# Reading a minibinder interface on a UPF0033 domain, one edit at a time

The starting design is an 81-residue minibinder that lays two helices against a UPF0033 domain-containing protein from Gammaproteobacteria. All the structures and binding effects described here are computed predictions, and none has been measured.

Target sequence: MSDAVLRPEACDAELDASGLNCPLPLLKAKMELNRLASGAVLKVISTDAGSQRDFRTFARLAGHELLHEEVEAGIYRYWLRKA

Starting binder sequence: SLSKEEERRAYKEEIMDSIRILMRHFEELVESGMSRKRRLRMAKQYVDFLEEQIKEAKEEGVDVKELEKMLEEFKEEIKNQ

The site on the target consists of a loop, Gly19 to Pro23, and the helical stretch that follows. There, hydrophobic Leu24, Leu27 and Met31 lie alongside positively charged Lys28, Lys30 and Arg35.

From the binder's first helix, Leu22 rests against target Pro23, Leu24 and Leu27, and His25 also touches Pro23. Binder Glu14 forms a salt bridge with target Lys30 and contacts Met31.

From the second helix, Met42, Gln45 and Tyr46 meet the target loop, the latter two hydrogen bonding to its backbone. Binder Phe49 covers target Leu24, Leu27, Lys28 and Met31, and binder Gln53 also reaches that methionine. Binder Glu52 and Glu56 pair with target Lys28 and Arg35, respectively.

Each variant is made from, and compared with, the best design so far, called the template.

## 1. His25Phe

His25Phe, in the binder's first helix, leaves predicted affinity about the same. The histidine lies against target Pro23, and the phenylalanine keeps that contact while also reaching Cys22. Elsewhere, the salt bridge between binder Glu56 and target Arg35 disappears. The gain and loss may offset each other, or neither may matter much. The starting design remains the template.

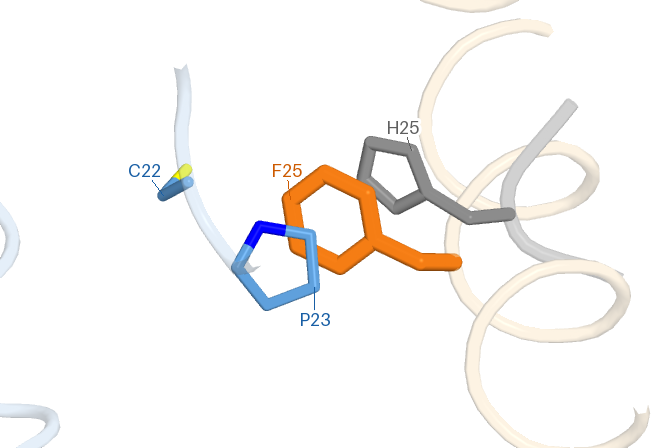
His25Phe beside target Cys22 and Pro23, with the old side chain in gray, the new one in orange and target residues in blue. Throughout, dashed lines are the polar contacts of just the one model drawn; some don't hold up in repeat predictions, and the text doesn't count them.

## 2. Met42Ile

Met42Ile, in the second helix, gives a far better predicted binder. Both side chains sit against Asn21 in the target loop, and binder Gln45 loses its hydrogen bond to the Asn21 side chain while keeping those to the backbone. These contacts do not explain so large a gain. One possibility is that isoleucine, being branched and less flexible than methionine, gives up less freedom on settling against the loop. The edit is carried forward.

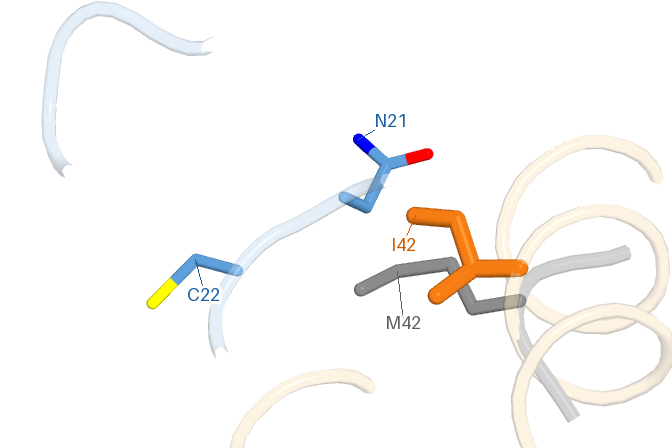
Met42Ile with target Asn21 and Cys22.

## 3. Ser18Phe

Ser18Phe, in the first helix, is predicted to boost binding. The small, polar serine only grazes target Leu27 and Met31, whereas the phenylalanine ring lies against both and against Lys30. Lysine has a long hydrocarbon stem beneath its charge, so this whole patch can suit a nonpolar partner, and covering it probably accounts for the gain. Binder Tyr11 also takes over from Glu14 in touching target Met31. The template now carries Ser18Phe/Met42Ile.

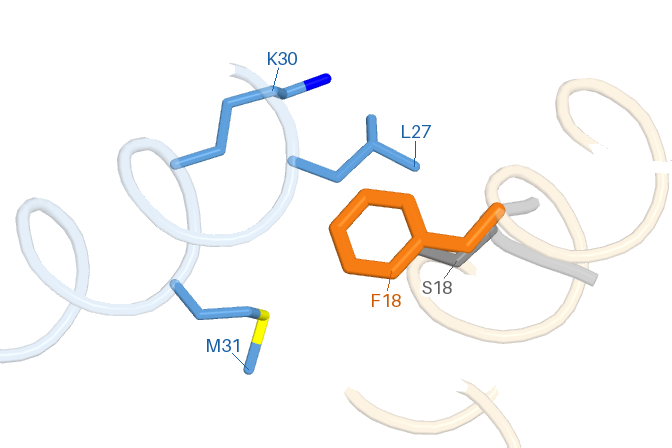
Ser18Phe with target Leu27, Lys30 and Met31.

## 4. Phe49Val

With Phe49Val, in the second helix, predicted affinity is much lower. In the template, the ring spans target Leu24, Leu27 and Lys28, but valine falls short of Leu27. A new salt bridge from binder Glu60 to target Arg35 does not make up the difference. The smaller side chain probably leaves hydrophobic surface poorly covered, and valine is also less at home in a helix. Phe49 stays.

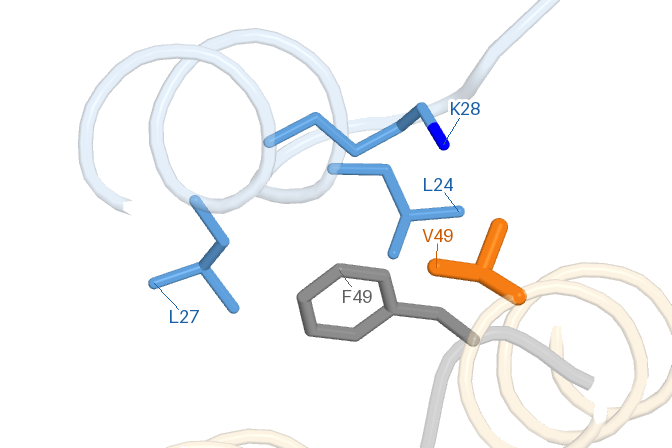
Phe49Val with target Leu24, Leu27 and Lys28.

## 5. Glu7Lys

Glu7Lys, early in the first helix, makes no appreciable difference to predicted binding. Neither side chain holds a steady contact with the target. Reversing a charge could matter close to the target's lysines and arginine, but this position appears to lie outside the interface. The template keeps Glu7.

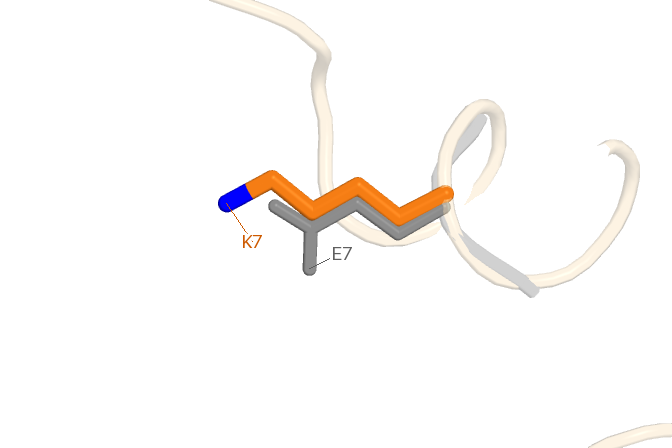
Glu7Lys, with no target residue near enough to be drawn.

## 6. Phe18Asn

Phe18Asn yields a poorer predicted binder. From this first-helix position, asparagine still meets target Leu27 but gives up the ring's contacts with Lys30 and Met31. A short, polar amide is probably a weak substitute on a surface made largely of hydrocarbon, which agrees with the earlier comparison between serine and phenylalanine. Phe18 is retained.

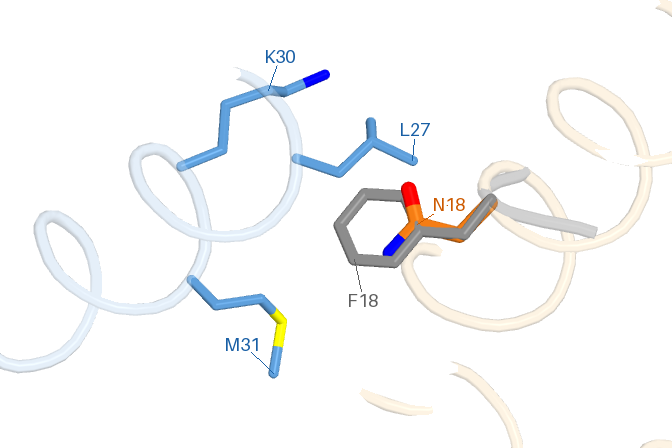
Phe18Asn with target Leu27, Lys30 and Met31.

## 7. His25Phe

His25Phe, now made on the Ser18Phe/Met42Ile template, is predicted to diminish binding. The binder adopts a different pose: where histidine touches target Pro23, phenylalanine instead lies among target Leu26, Asp54, Thr57, Phe58 and Leu61.

A longer list of neighbors need not mean a better interface, because moving the binder can disturb the fit of its other side chains. The same edit is neutral in variant 1, so its effect seems to depend on the rest of the design. His25 stays.

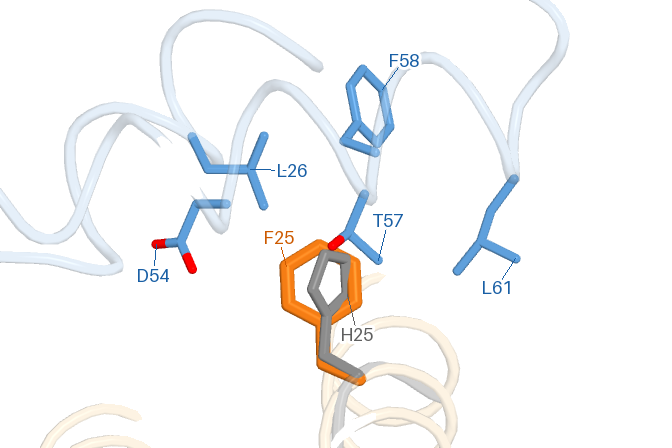
His25Phe with target Leu26, Asp54, Thr57, Phe58 and Leu61, the old binder laid onto the new pose.

## 8. Gln45His

Gln45His, in the second helix, produces a far poorer predicted binder. Glutamine hydrogen bonds to the backbone of target Gly19 and Asn21 while leaning on Leu20. With histidine, the binder sits differently and the new side chain only brushes target Pro23. Histidine can form hydrogen bonds, but its rigid ring probably cannot place them where glutamine's flexible amide does. The edit is set aside.

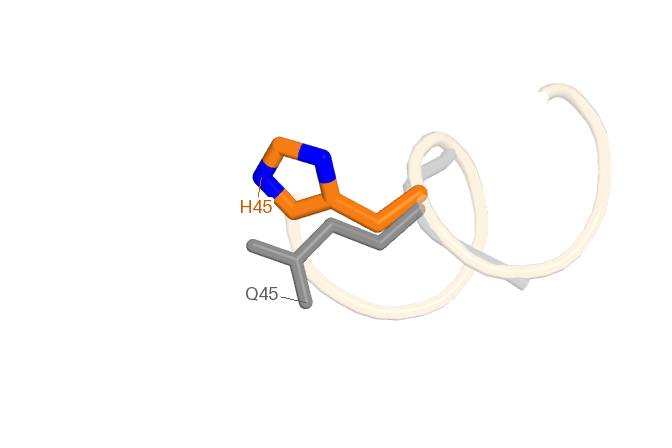
Gln45His with the old binder laid onto the new pose and no target residue near enough to be drawn.

## 9. Gln45Thr

Predicted affinity is far lower with Gln45Thr. The hydrogen bonds to the target loop and the contact with Leu20 vanish, leaving only a glancing touch on target Leu24. Binder Tyr11 also loses contact with target Met31. Threonine is polar but shorter than glutamine, which suggests that polarity is of little use here without the reach to meet the backbone. The template keeps Gln45.

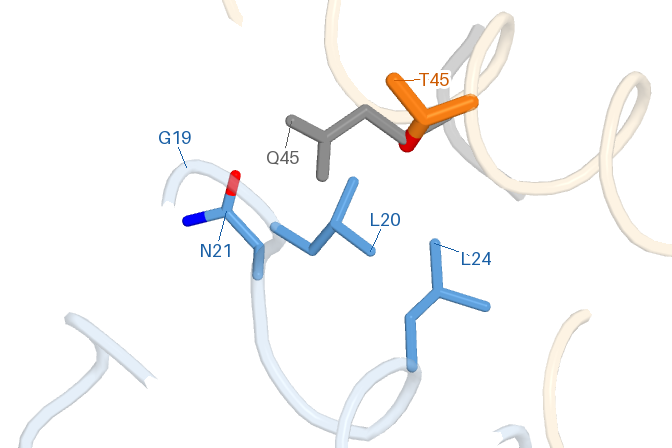
Gln45Thr with target Gly19, Leu20, Asn21 and Leu24.

## 10. Leu22Trp

Leu22Trp, in the first helix, is predicted to diminish binding sharply. Leucine nestles against target Pro23, Leu24 and Leu27, where the loop meets the helix. The tryptophan variant cannot be placed on the target with confidence, so its contacts are unknown. A reasonable inference is that the bulky indole ring does not fit the space leucine occupies. Leu22 stays.

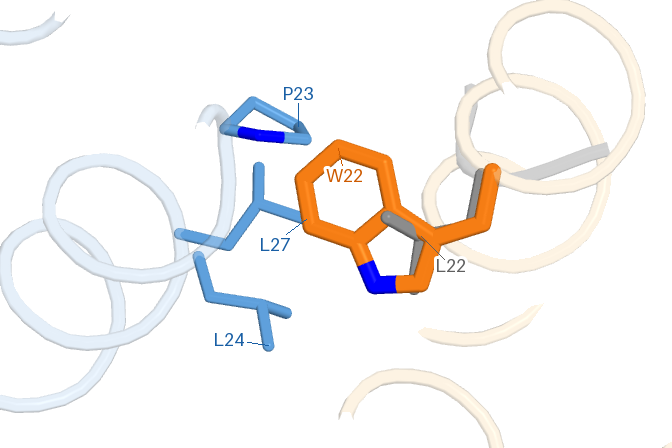
Leu22Trp laid onto the template's pose, with target Pro23, Leu24 and Leu27.

## 11. Leu22Arg

The Leu22Arg variant is a much poorer predicted binder. Again, no reliable arrangement of the complex emerges. In the template's pose, arginine would bring a long, charged side chain against nonpolar target Pro23, Leu24 and Leu27, probably shedding water without gaining a partner for its charge. Taken with tryptophan, this suggests that both size and hydrophobicity matter at binder position 22. The template is unchanged.

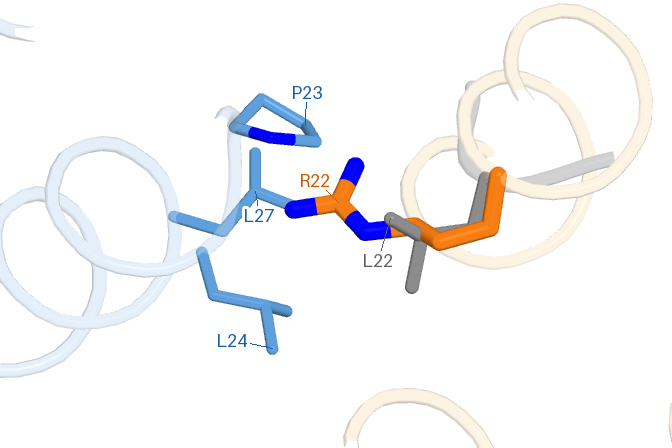
Leu22Arg laid onto the template's pose, with target Pro23, Leu24 and Leu27.

## 12. Gln45Tyr

Gln45Tyr greatly lowers predicted affinity. Tyrosine preserves the contact with target Leu20 but not the hydrogen bonds to the backbone of Gly19 and Asn21. An added contact between binder Gln53 and target Met31 does not compensate. Histidine, threonine and tyrosine differ widely in shape, yet all lose these bonds, making that loss the likeliest common cause. Gln45 is retained.

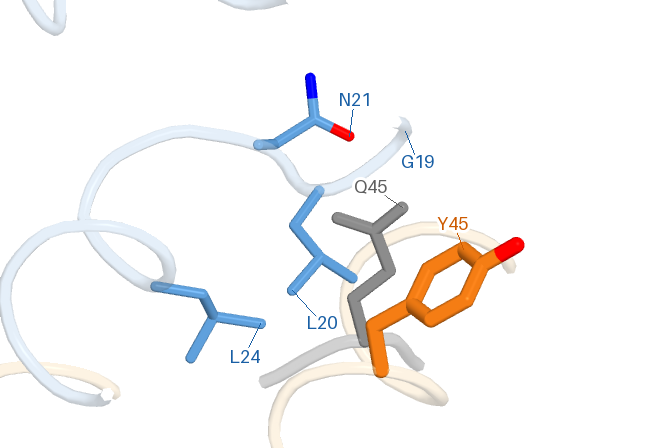
Gln45Tyr with target Gly19, Leu20, Asn21 and Leu24.

## 13. Ala10Leu

With Ala10Leu, in the first helix, predicted binding is essentially unchanged. Neither alanine nor the larger leucine makes lasting contact with the target. Extra hydrophobic bulk generally helps an interface when it has a surface to cover, and here it seems to find none. The template keeps Ala10.

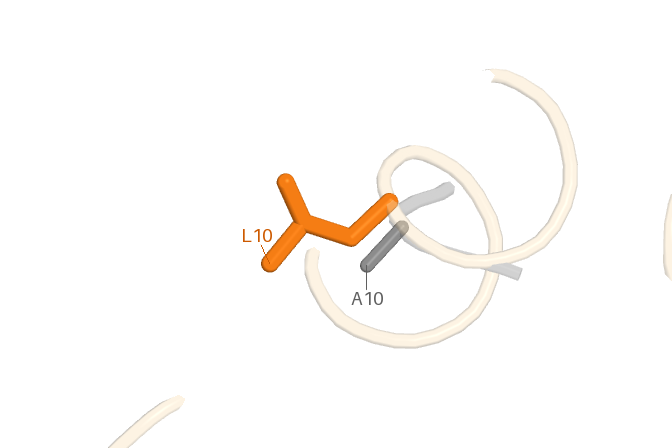
Ala10Leu, with no target residue close enough to appear.

## 14. Tyr46Phe

Tyr46Phe, in the second helix, is about as good a predicted binder as the template. Removing the hydroxyl removes a hydrogen bond to the backbone of target Cys22, while the ring stays against Pro23 and Leu24. The ring therefore seems to supply most of this residue's contribution. A polar group must give up water to bond with a partner, so some interface hydrogen bonds bring little net benefit. Tyr46 stays.

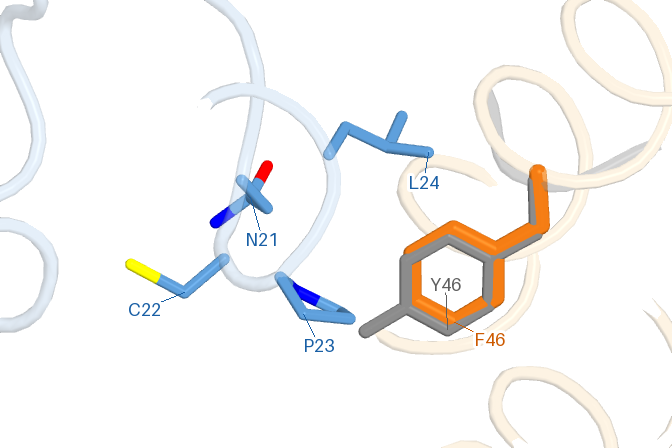
Tyr46Phe with target Asn21, Cys22, Pro23 and Leu24.

## 15. Phe18Val

Phe18Val is predicted to diminish binding greatly. Valine loses target Lys30 and only skims Leu27 and Met31. Binder Tyr11 also leaves target Met31, although binder Gln53 gains a contact there. Hydrophobic character alone appears insufficient: serine, asparagine and valine all cover less of this patch than phenylalanine, and all fare worse. Valine's slighter contact with Leu27 may be why it costs more than asparagine. Phe18 is retained.

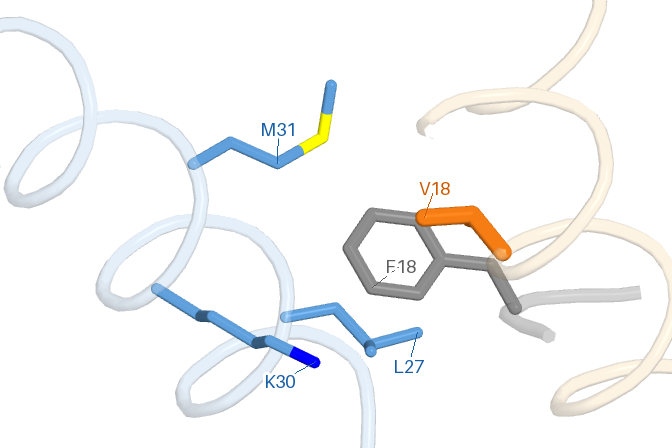
Phe18Val with target Leu27, Lys30 and Met31.

## 16. Phe49Trp

Phe49Trp makes a far poorer predicted binder. Tryptophan keeps the contacts with target Leu24, Leu27 and Lys28 and extends to Met31, which binder Tyr11 no longer touches. That exchange does not readily explain so large a drop. The bigger ring may crowd the interface, and since valine also does badly, this position seems to need a close match in size and shape. Phe49 stays.

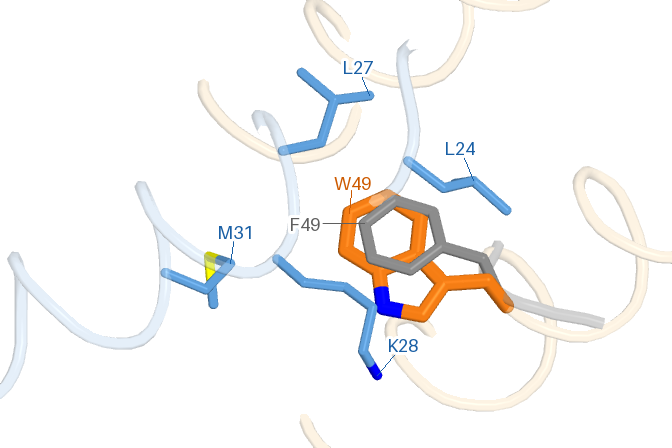
Phe49Trp with target Leu24, Leu27, Lys28 and Met31.

## The final design

The best design in the series is Ser18Phe/Met42Ile, from variant 3. It is a far better predicted binder than the starting design, and its interface is modelled with confidence.

Final binder sequence: SLSKEEERRAYKEEIMDFIRILMRHFEELVESGMSRKRRLRIAKQYVDFLEEQIKEAKEEGVDVKELEKMLEEFKEEIKNQ

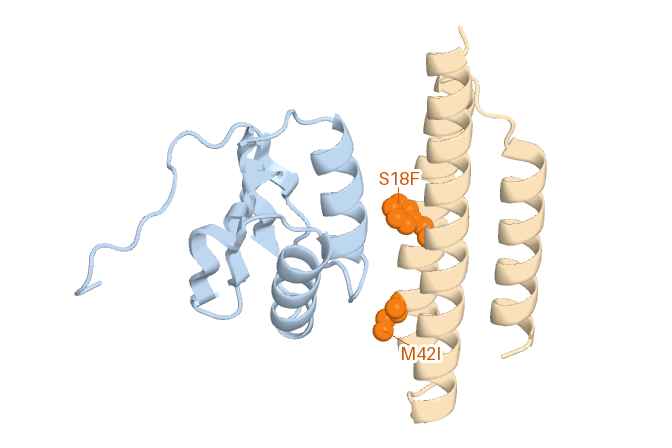
The whole final complex, with the target in pale blue, the binder in pale orange and the side chains changed by Ser18Phe/Met42Ile as orange spheres.

## What this target wants from a binder

The predictions favor well-fitted hydrophobic side chains over the target surface formed by Pro23, Leu24, Leu27 and Met31. On the binder, that means phenylalanine at 18 for reach, leucine at 22 for a compact nonpolar fit, and phenylalanine at 49, where both a smaller and a larger replacement do much worse. Position 46 accepts either tyrosine or phenylalanine.

Along the target loop, the predictions favor isoleucine over methionine at binder position 42, and glutamine at 45 to hydrogen bond with the backbone of target Gly19 and Asn21. Histidine is the safer choice at binder position 25.

Around this core, binder Glu52 and Glu56 pair with target Lys28 and Arg35, binder Glu14 hydrogen bonds to target Asn34, and binder Tyr11 touches target Met31. No variant edits these binder residues, so their individual worth is uncertain.

The predictions argue against shrinking binder position 18, putting bulk or charge at 22, resizing 49, or giving up the backbone hydrogen bonds from 45. The edits at positions 7 and 10, which lack steady target contact, offer no predicted gain.